Residue replacements in an antibody Fv against a glutaredoxin family protein

The target is a glutaredoxin family protein from Bradyrhizobium: MYASTSSRSGYRPHVGEIVVYGSRWCGITMMVRRHLDRAGVPYRFVDWDTYPQVRDQLEWLAGGRIGSPTVTVGGQVLVQPSLRELDWALTRAGYR

The starting Fv (heavy and light chains prefixed H: and L:, target residues unprefixed, each chain numbered sequentially) is: VH: QVQLVQSGAEVKKPGASVKVSCKASGYTFTNHLLHWVRQAPGQGLEWMGRISALLNIRKYAPRLQDRVTMTRDTSTSTVYMELSSLRSEDTAVYYCARAGGRDGYGMDVWGQGTTVTVSS VL: DVVMTQSPLSLPVTLGQPASISCKSSQSLLDSKGRNSLNWFQQRPGQSPRRLIYKVSNRASGVPDRFSGSGSGTDFTLKISRVEAEDVGVYYCMQASPKSSTFGQGTRLEIK

Backbone model:
Amino acid sequence: MYASTSSRSGYRPHVGEIVVYGSRWCGITMMVRRHLDRAGVPYRFVDWDTYPQVRDQLEWLAGGRIGSPTVTVGGQVLVQPSLRELDWALTRAGYR
Amino acid sequence: QVQLVQSGAEVKKPGASVKVSCKASGYTFTNHLLHWVRQAPGQGLEWMGRISALLNIRKYAPRLQDRVTMTRDTSTSTVYMELSSLRSEDTAVYYCARAGGRDGYGMDVWGQGTTVTVSS
Amino acid sequence: DVVMTQSPLSLPVTLGQPASISCKSSQSLLDSKGRNSLNWFQQRPGQSPRRLIYKVSNRASGVPDRFSGSGSGTDFTLKISRVEAEDVGVYYCMQASPKSSTFGQGTRLEIK
């Protein structure tokens, strides 16, 4: 459940560490955003159709995979995560 | 002409921290990832981690992840590496290196290196 | 973790003769898009490393054509067709991936 501590050497997650990248009108992206909204998890949305350099770097970081949404959580890049995968990543990063 | 210019040499005691800077010039800073690599005297190269300047996303070598922090400042085109809880084994030359272009492969430009000496 | 193993670790060579350095990875270096990120670096005494080869066989800018890279799967080779005095230094192979980058142990090339 609670995994975060108030002080850790080497803490890498930072404020705004959850970002949802993708196409604004993608159904999967809307579902993921709705899930985060319902869970009360703060995040930023970045419409990567406006910023193709973002998509290009995310593709490389994900080992060549690309898809909307791509969610970053605590330095982890999740390409089109299932809601279960997303919840697990949130738990590891101390959000749930 | 692409350059990575690092901060000067440091001498530290065990248990202290060190923060090394790497200032980039001659290219669009946010278009590349930056790596940190260190080399102990007489030893090979050890990858410490990398940071995406654009996305502010980091990955650290597992051996170091509890002690290393990488940050960047896009307004000064500078990346920082901080290593805490220093030990004598951390005595090394610390390099920053730019990932090659859009392909993201390799380390096409290297800084001059920063010598960090940890001694009692 | 991908382990990169170089051989030989010490390579004395007569001027003008060829040299060959092997690098083996503990697992395939191909990503999901078929990209193979095996790199070679040269570090001359007292200097920062410089890139020689990227993507197995592509020479970096300014690298003489006597340097060539080859390989597939887990076995990779750097060749110098005719060693010159300026080639003295330590050579490293490196795999680069989004998860990590790992270097071989280094091969020290010397003129005998």

All structures and outcomes here are computed rather than measured.

1. The first step applies H:G104L to the starting design, at a CDR-H3 glycine that only grazes W60 of the target. The binder with this replacement is predicted to match the running best. The leucine rests against Q57 and W60, but H:G104L also costs L:P98 its contact with W60, so gain and loss may cancel. The glycine stays.

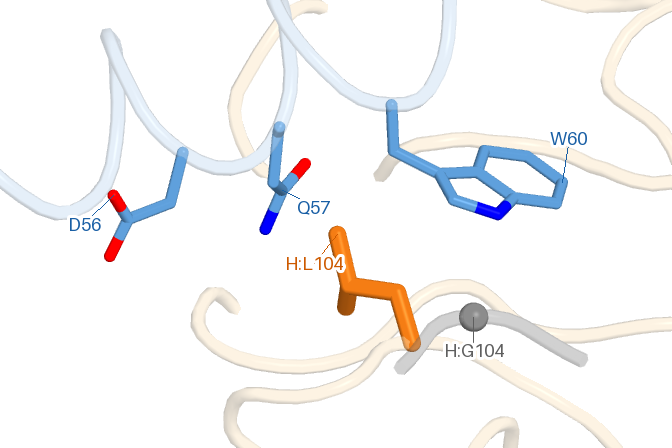
H:G104L beside D56, Q57 and W60, with the old side chain gray, the new one orange and target residues blue. The close-ups each come from a single predicted structure, whose polar contacts are dashed; a bond that most other predictions lack is treated as absent in the text.

2. L:S97V replaces a CDR-L3 serine that makes only marginal contact with W60. Relative to the running best, it gives an equivalent binder in the prediction. Valine engages W60 no more than serine does, which probably leaves its added hydrophobic surface unused, and it is not kept.

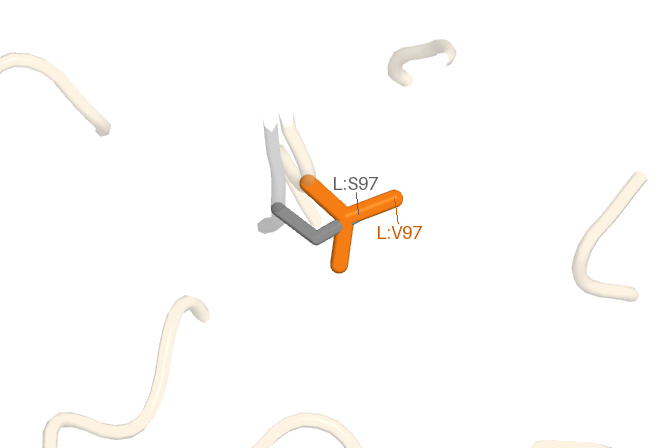
L:S97V, with no target residue close enough to be drawn.

3. H:Y105F removes the hydroxyl from a CDR-H3 tyrosine that lies against W60. The variant is expected to associate with the target about as readily as the running best. Phenylalanine contacts both Q57 and W60, while L:S32 loses its hydrogen bond to the G63 backbone. The hydroxyl appears dispensable, but its removal brings no net benefit and is not carried forward.

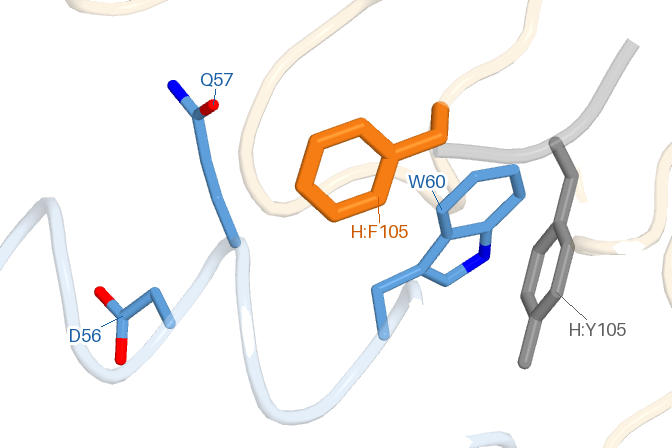
H:Y105F with target residues D56, Q57 and W60.

4. L:S97R puts a long, positively charged side chain in place of the serine at the fringe of W60. The resulting binder is computed to be on a par with the running best. Arginine also merely brushes W60, suggesting that this position is too peripheral for size or charge to matter much. The serine remains.

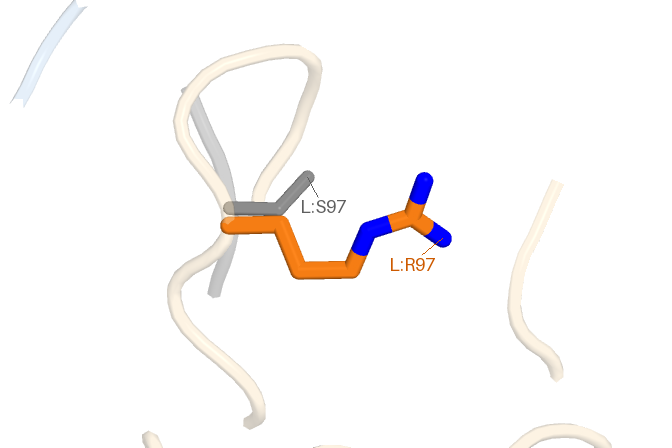
L:S97R, with no target residue within drawing range.

5. H:Y105W enlarges the aromatic residue that lies against W60. This makes the Fv a better predicted binder of the target, and the variant becomes the running best. Tryptophan keeps the W60 contact and extends to D56 and Q57 on the same helix. Since tyrosine and phenylalanine perform alike, the likely advantage is the broader indole surface, which can cover a full helical turn.

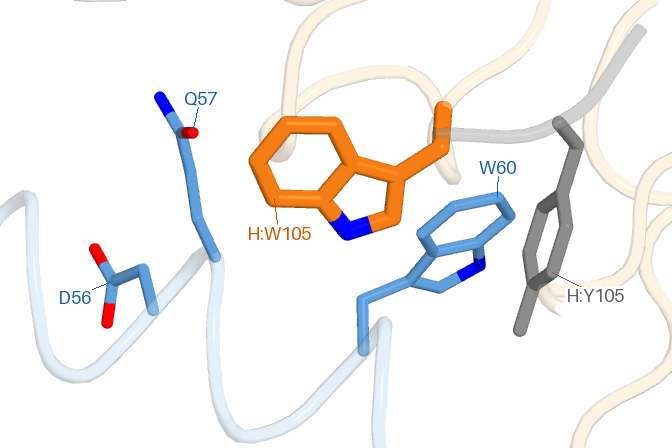
H:Y105W with target residues D56, Q57 and W60.

6. H:L33F alters a CDR-H1 leucine that, in the running best, contacts only W60. The variant is predicted to associate with the target more readily and is carried forward. Phenylalanine meets Q57, W60 and L61, and H:R50 now also leans on W60. A flat, nonpolar ring seems to fill this largely hydrophobic part of the helix more completely than leucine does.

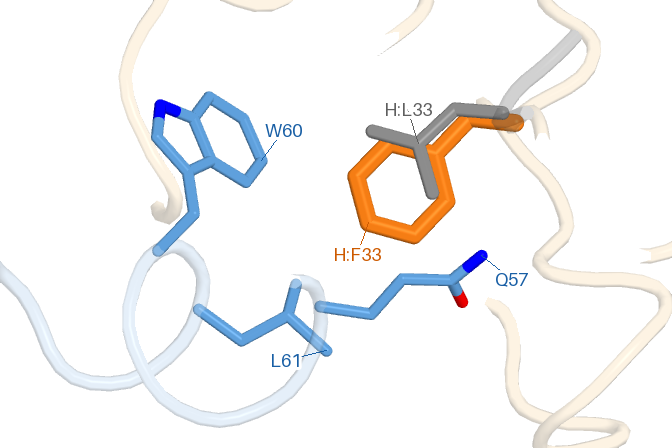
H:L33F with target residues Q57, W60 and L61.

7. H:S52Y introduces a bulky ring at a CDR-H2 serine that hydrogen-bonds to Q57. The binder with H:S52Y is predicted to underperform the running best by a wide margin. Tyrosine still bonds to Q57 and presses against Q57 and L61, but its surroundings shift. The backbone hydrogen bond to Q57 passes from H:T30 to H:N31, H:L54 loses Q57, and H:L55 loses L58. The ring probably crowds a closely fitted loop, at a cost that a new salt bridge from H:R102 to D56 does not repay. Serine is retained.

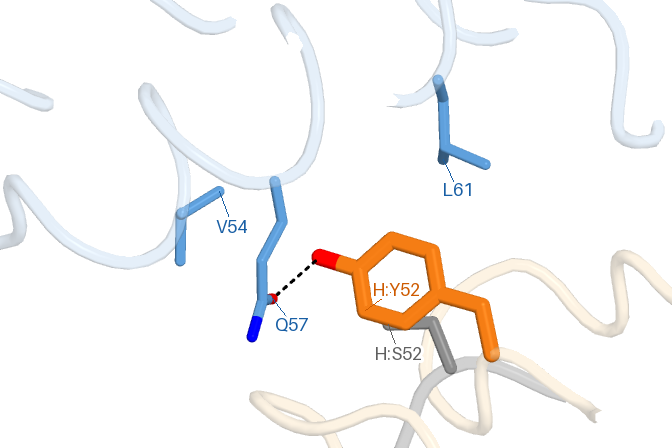
H:S52Y with target residues V54, Q57 and L61.

8. L:P98K replaces the CDR-L3 proline that sits against W60 and L61. Relative to the running best, it yields a poorer binder in the model. Lysine leaves L61 and scarcely reaches W60, although L:S32 gains hydrogen bonds to the backbone of G63 and G64. The compact, nonpolar proline ring apparently suits this patch better than a flexible, charged chain, and it stays.

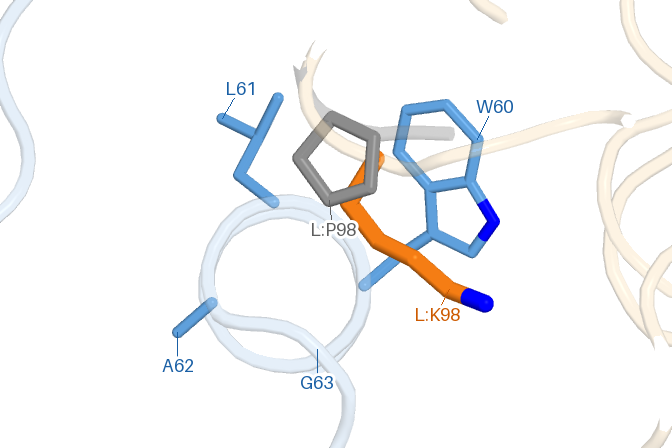
L:P98K with target residues W60, L61, A62 and G63.

9. H:G106A adds a methyl group to a CDR-H3 glycine that has no persistent contact with the target. The variant is expected to associate more readily than the running best, and takes its place. Alanine makes no lasting contact either, though H:I57 gains one with L61. The contacts do not fully explain the result; one possibility is that alanine restricts the backbone next to H:W105 and steadies the loop.

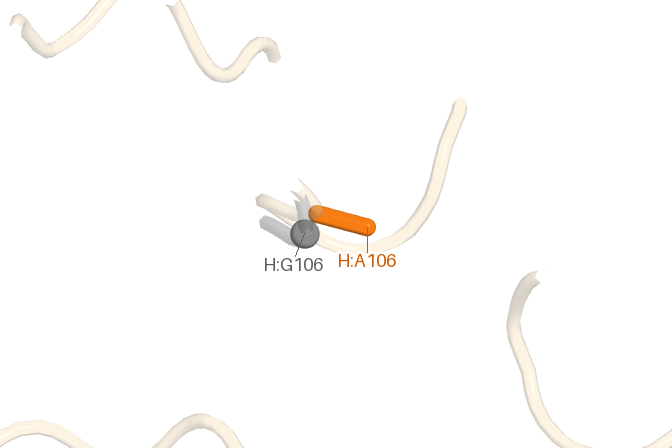
H:G106A, with no target residue near enough to be shown.

10. H:F33L restores leucine in place of the ring that spans Q57, W60 and L61, now with H:A106 present. This binder is predicted to fall far short of the running best. Leucine holds only W60, and H:I57 loses L61. The reversal supports the inference that the ring organizes the packing around L61, and it is discarded.

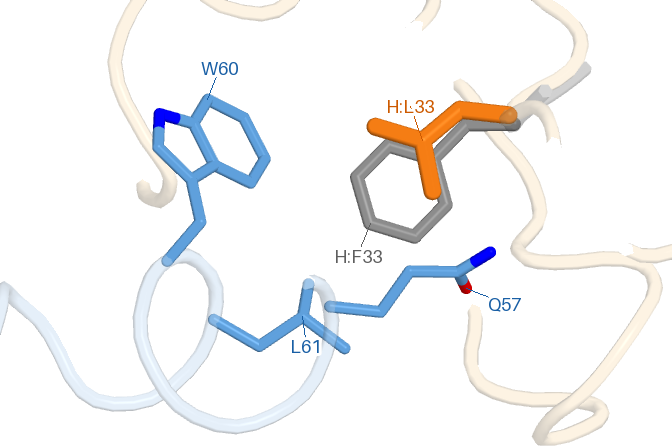
H:F33L with target residues Q57, W60 and L61.

11. H:F33Y adds a hydroxyl to the same ring against Q57, W60 and L61. It makes the Fv a much poorer predicted binder than the running best. Tyrosine keeps all these contacts and adds a hydrogen bond to the Q57 backbone, so the contacts alone do not account for the loss. Burying a polar group in a snug site may cost more than the bond returns. Phenylalanine is retained.

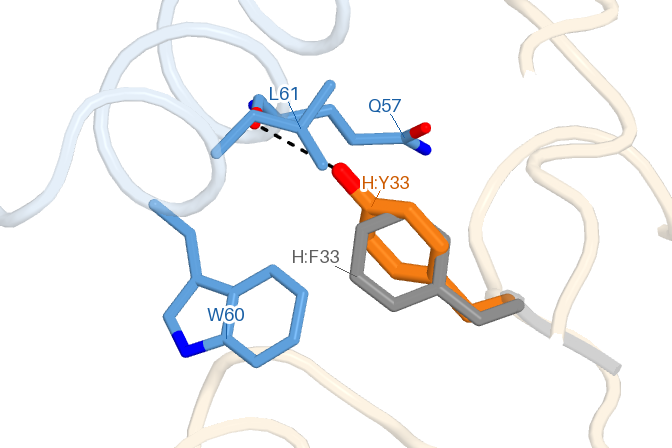
H:F33Y with target residues Q57, W60 and L61.

12. L:S100G removes the side chain of a CDR-L3 serine that has no stable target contact. The variant is computed to associate about as readily as the running best. Glycine likewise stays clear of the target, and any added flexibility seems immaterial. The replacement is not adopted.

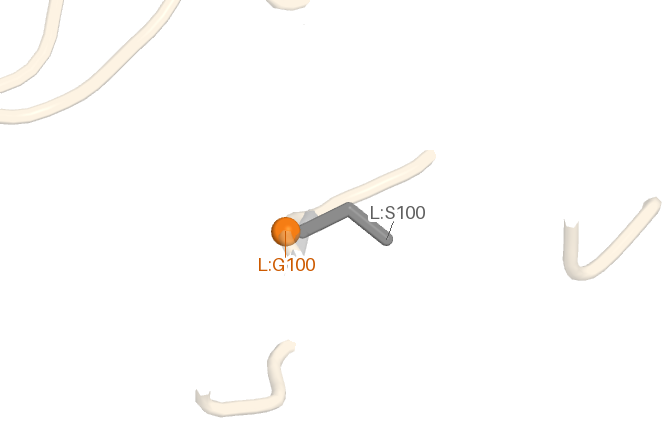
L:S100G, with no target residue close enough to appear.

13. H:R58I exchanges a CDR-H2 arginine that just brushes G75 for a branched, hydrophobic residue. The binder with H:R58I is predicted to match the running best. Isoleucine has no sustained contact with the target, which suggests that neither the charge nor the glancing contact contributes much. Arginine stays.

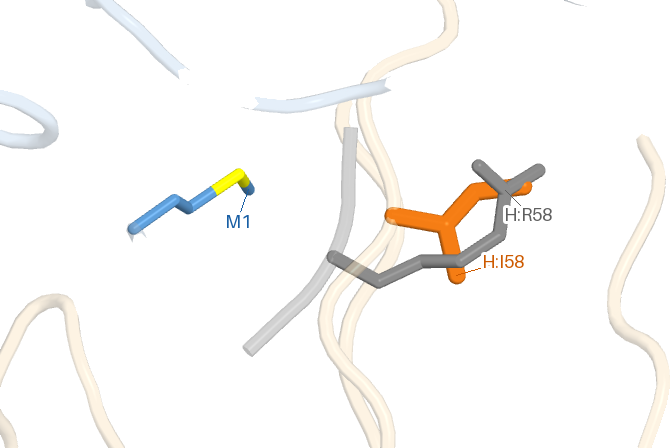
H:R58I with target residue M1.

14. H:T30Y replaces a CDR-H1 threonine whose backbone hydrogen-bonds to Q57. Relative to the running best, the modelled binder is roughly equivalent. The bond survives, as is plausible for a main-chain interaction, while H:L55 loses contact with Q57. The ring adds no packing of its own and is not kept.

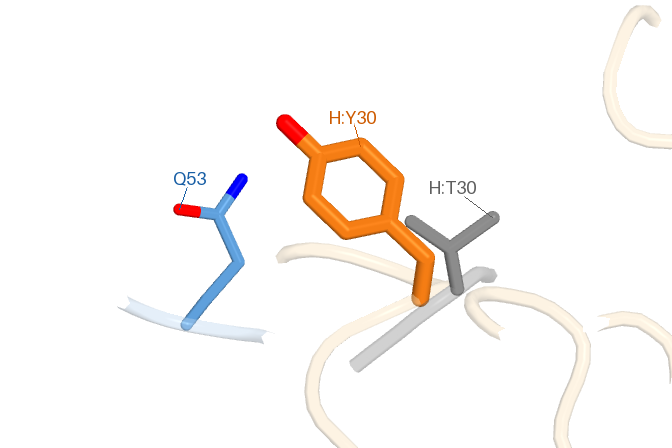
H:T30Y with target residue Q53.

15. H:T30S trims a methyl group from that threonine, whose link to Q57 runs through the backbone. The variant is expected to associate about as readily as the running best. Serine preserves the bond, as tyrosine does, so the position appears to act mainly through its main chain. Threonine remains.

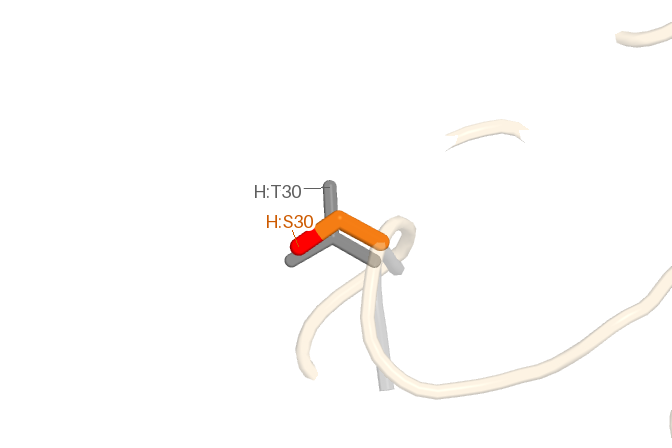
H:T30S, with no target residue near enough to be drawn.

16. H:F33K places a charged, flexible side chain where phenylalanine meets Q57, W60 and L61. This binder is predicted to underperform the running best severely. Lysine contacts only W60, and the losses spread: H:L55 parts from V54, H:I57 from L61, and H:W105 from D56. Lysine probably both underfills the site and brings a charge into nonpolar surroundings, and it is rejected.

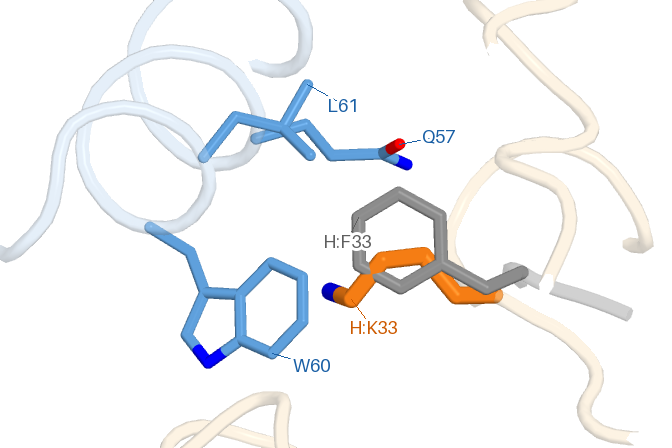
H:F33K with target residues Q57, W60 and L61.

The best design overall carries H:L33F/H:Y105W/H:G106A. It is predicted to bind far better than the starting Fv, and its interface is modelled with confidence. Its sequence is: VH: QVQLVQSGAEVKKPGASVKVSCKASGYTFTNHFLHWVRQAPGQGLEWMGRISALLNIRKYAPRLQDRVTMTRDTSTSTVYMELSSLRSEDTAVYYCARAGGRDGWAMDVWGQGTTVTVSS VL: DVVMTQSPLSLPVTLGQPASISCKSSQSLLDSKGRNSLNWFQQRPGQSPRRLIYKVSNRASGVPDRFSGSGSGTDFTLKISRVEAEDVGVYYCMQASPKSSTFGQGTRLEIK

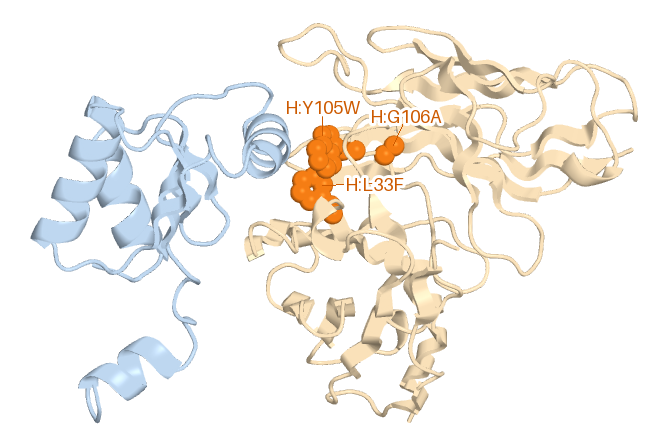
The final complex, with the target pale blue, the binder pale orange and the side chains that differ from the start as orange spheres.

The predictions favor a binder that closely covers the target's helical face at Q57, W60 and L61. They prefer phenylalanine at H:33, the broad ring of tryptophan at H:105, and alanine over glycine at H:106, apparently for an indirect reason. Around this core they favor a small hydrogen-bonding serine at H:52 and a compact proline at L:98. In the final model, H:L54, H:L55 and H:I57 extend the nonpolar packing, H:R50 rests on W60, L:S32 bonds to the G63 backbone, and L:K33 forms a salt bridge with E59, although no step tests these residues directly.

The replacements to avoid, on these predictions, are leucine, tyrosine or lysine at H:33, a bulky ring at H:52, and lysine at L:98. Those tried at H:30, H:58, H:104, L:97 and L:100 make little difference. Well-fitted nonpolar surface seems to count most, since several variants gain a hydrogen bond or salt bridge and are still predicted to bind more weakly.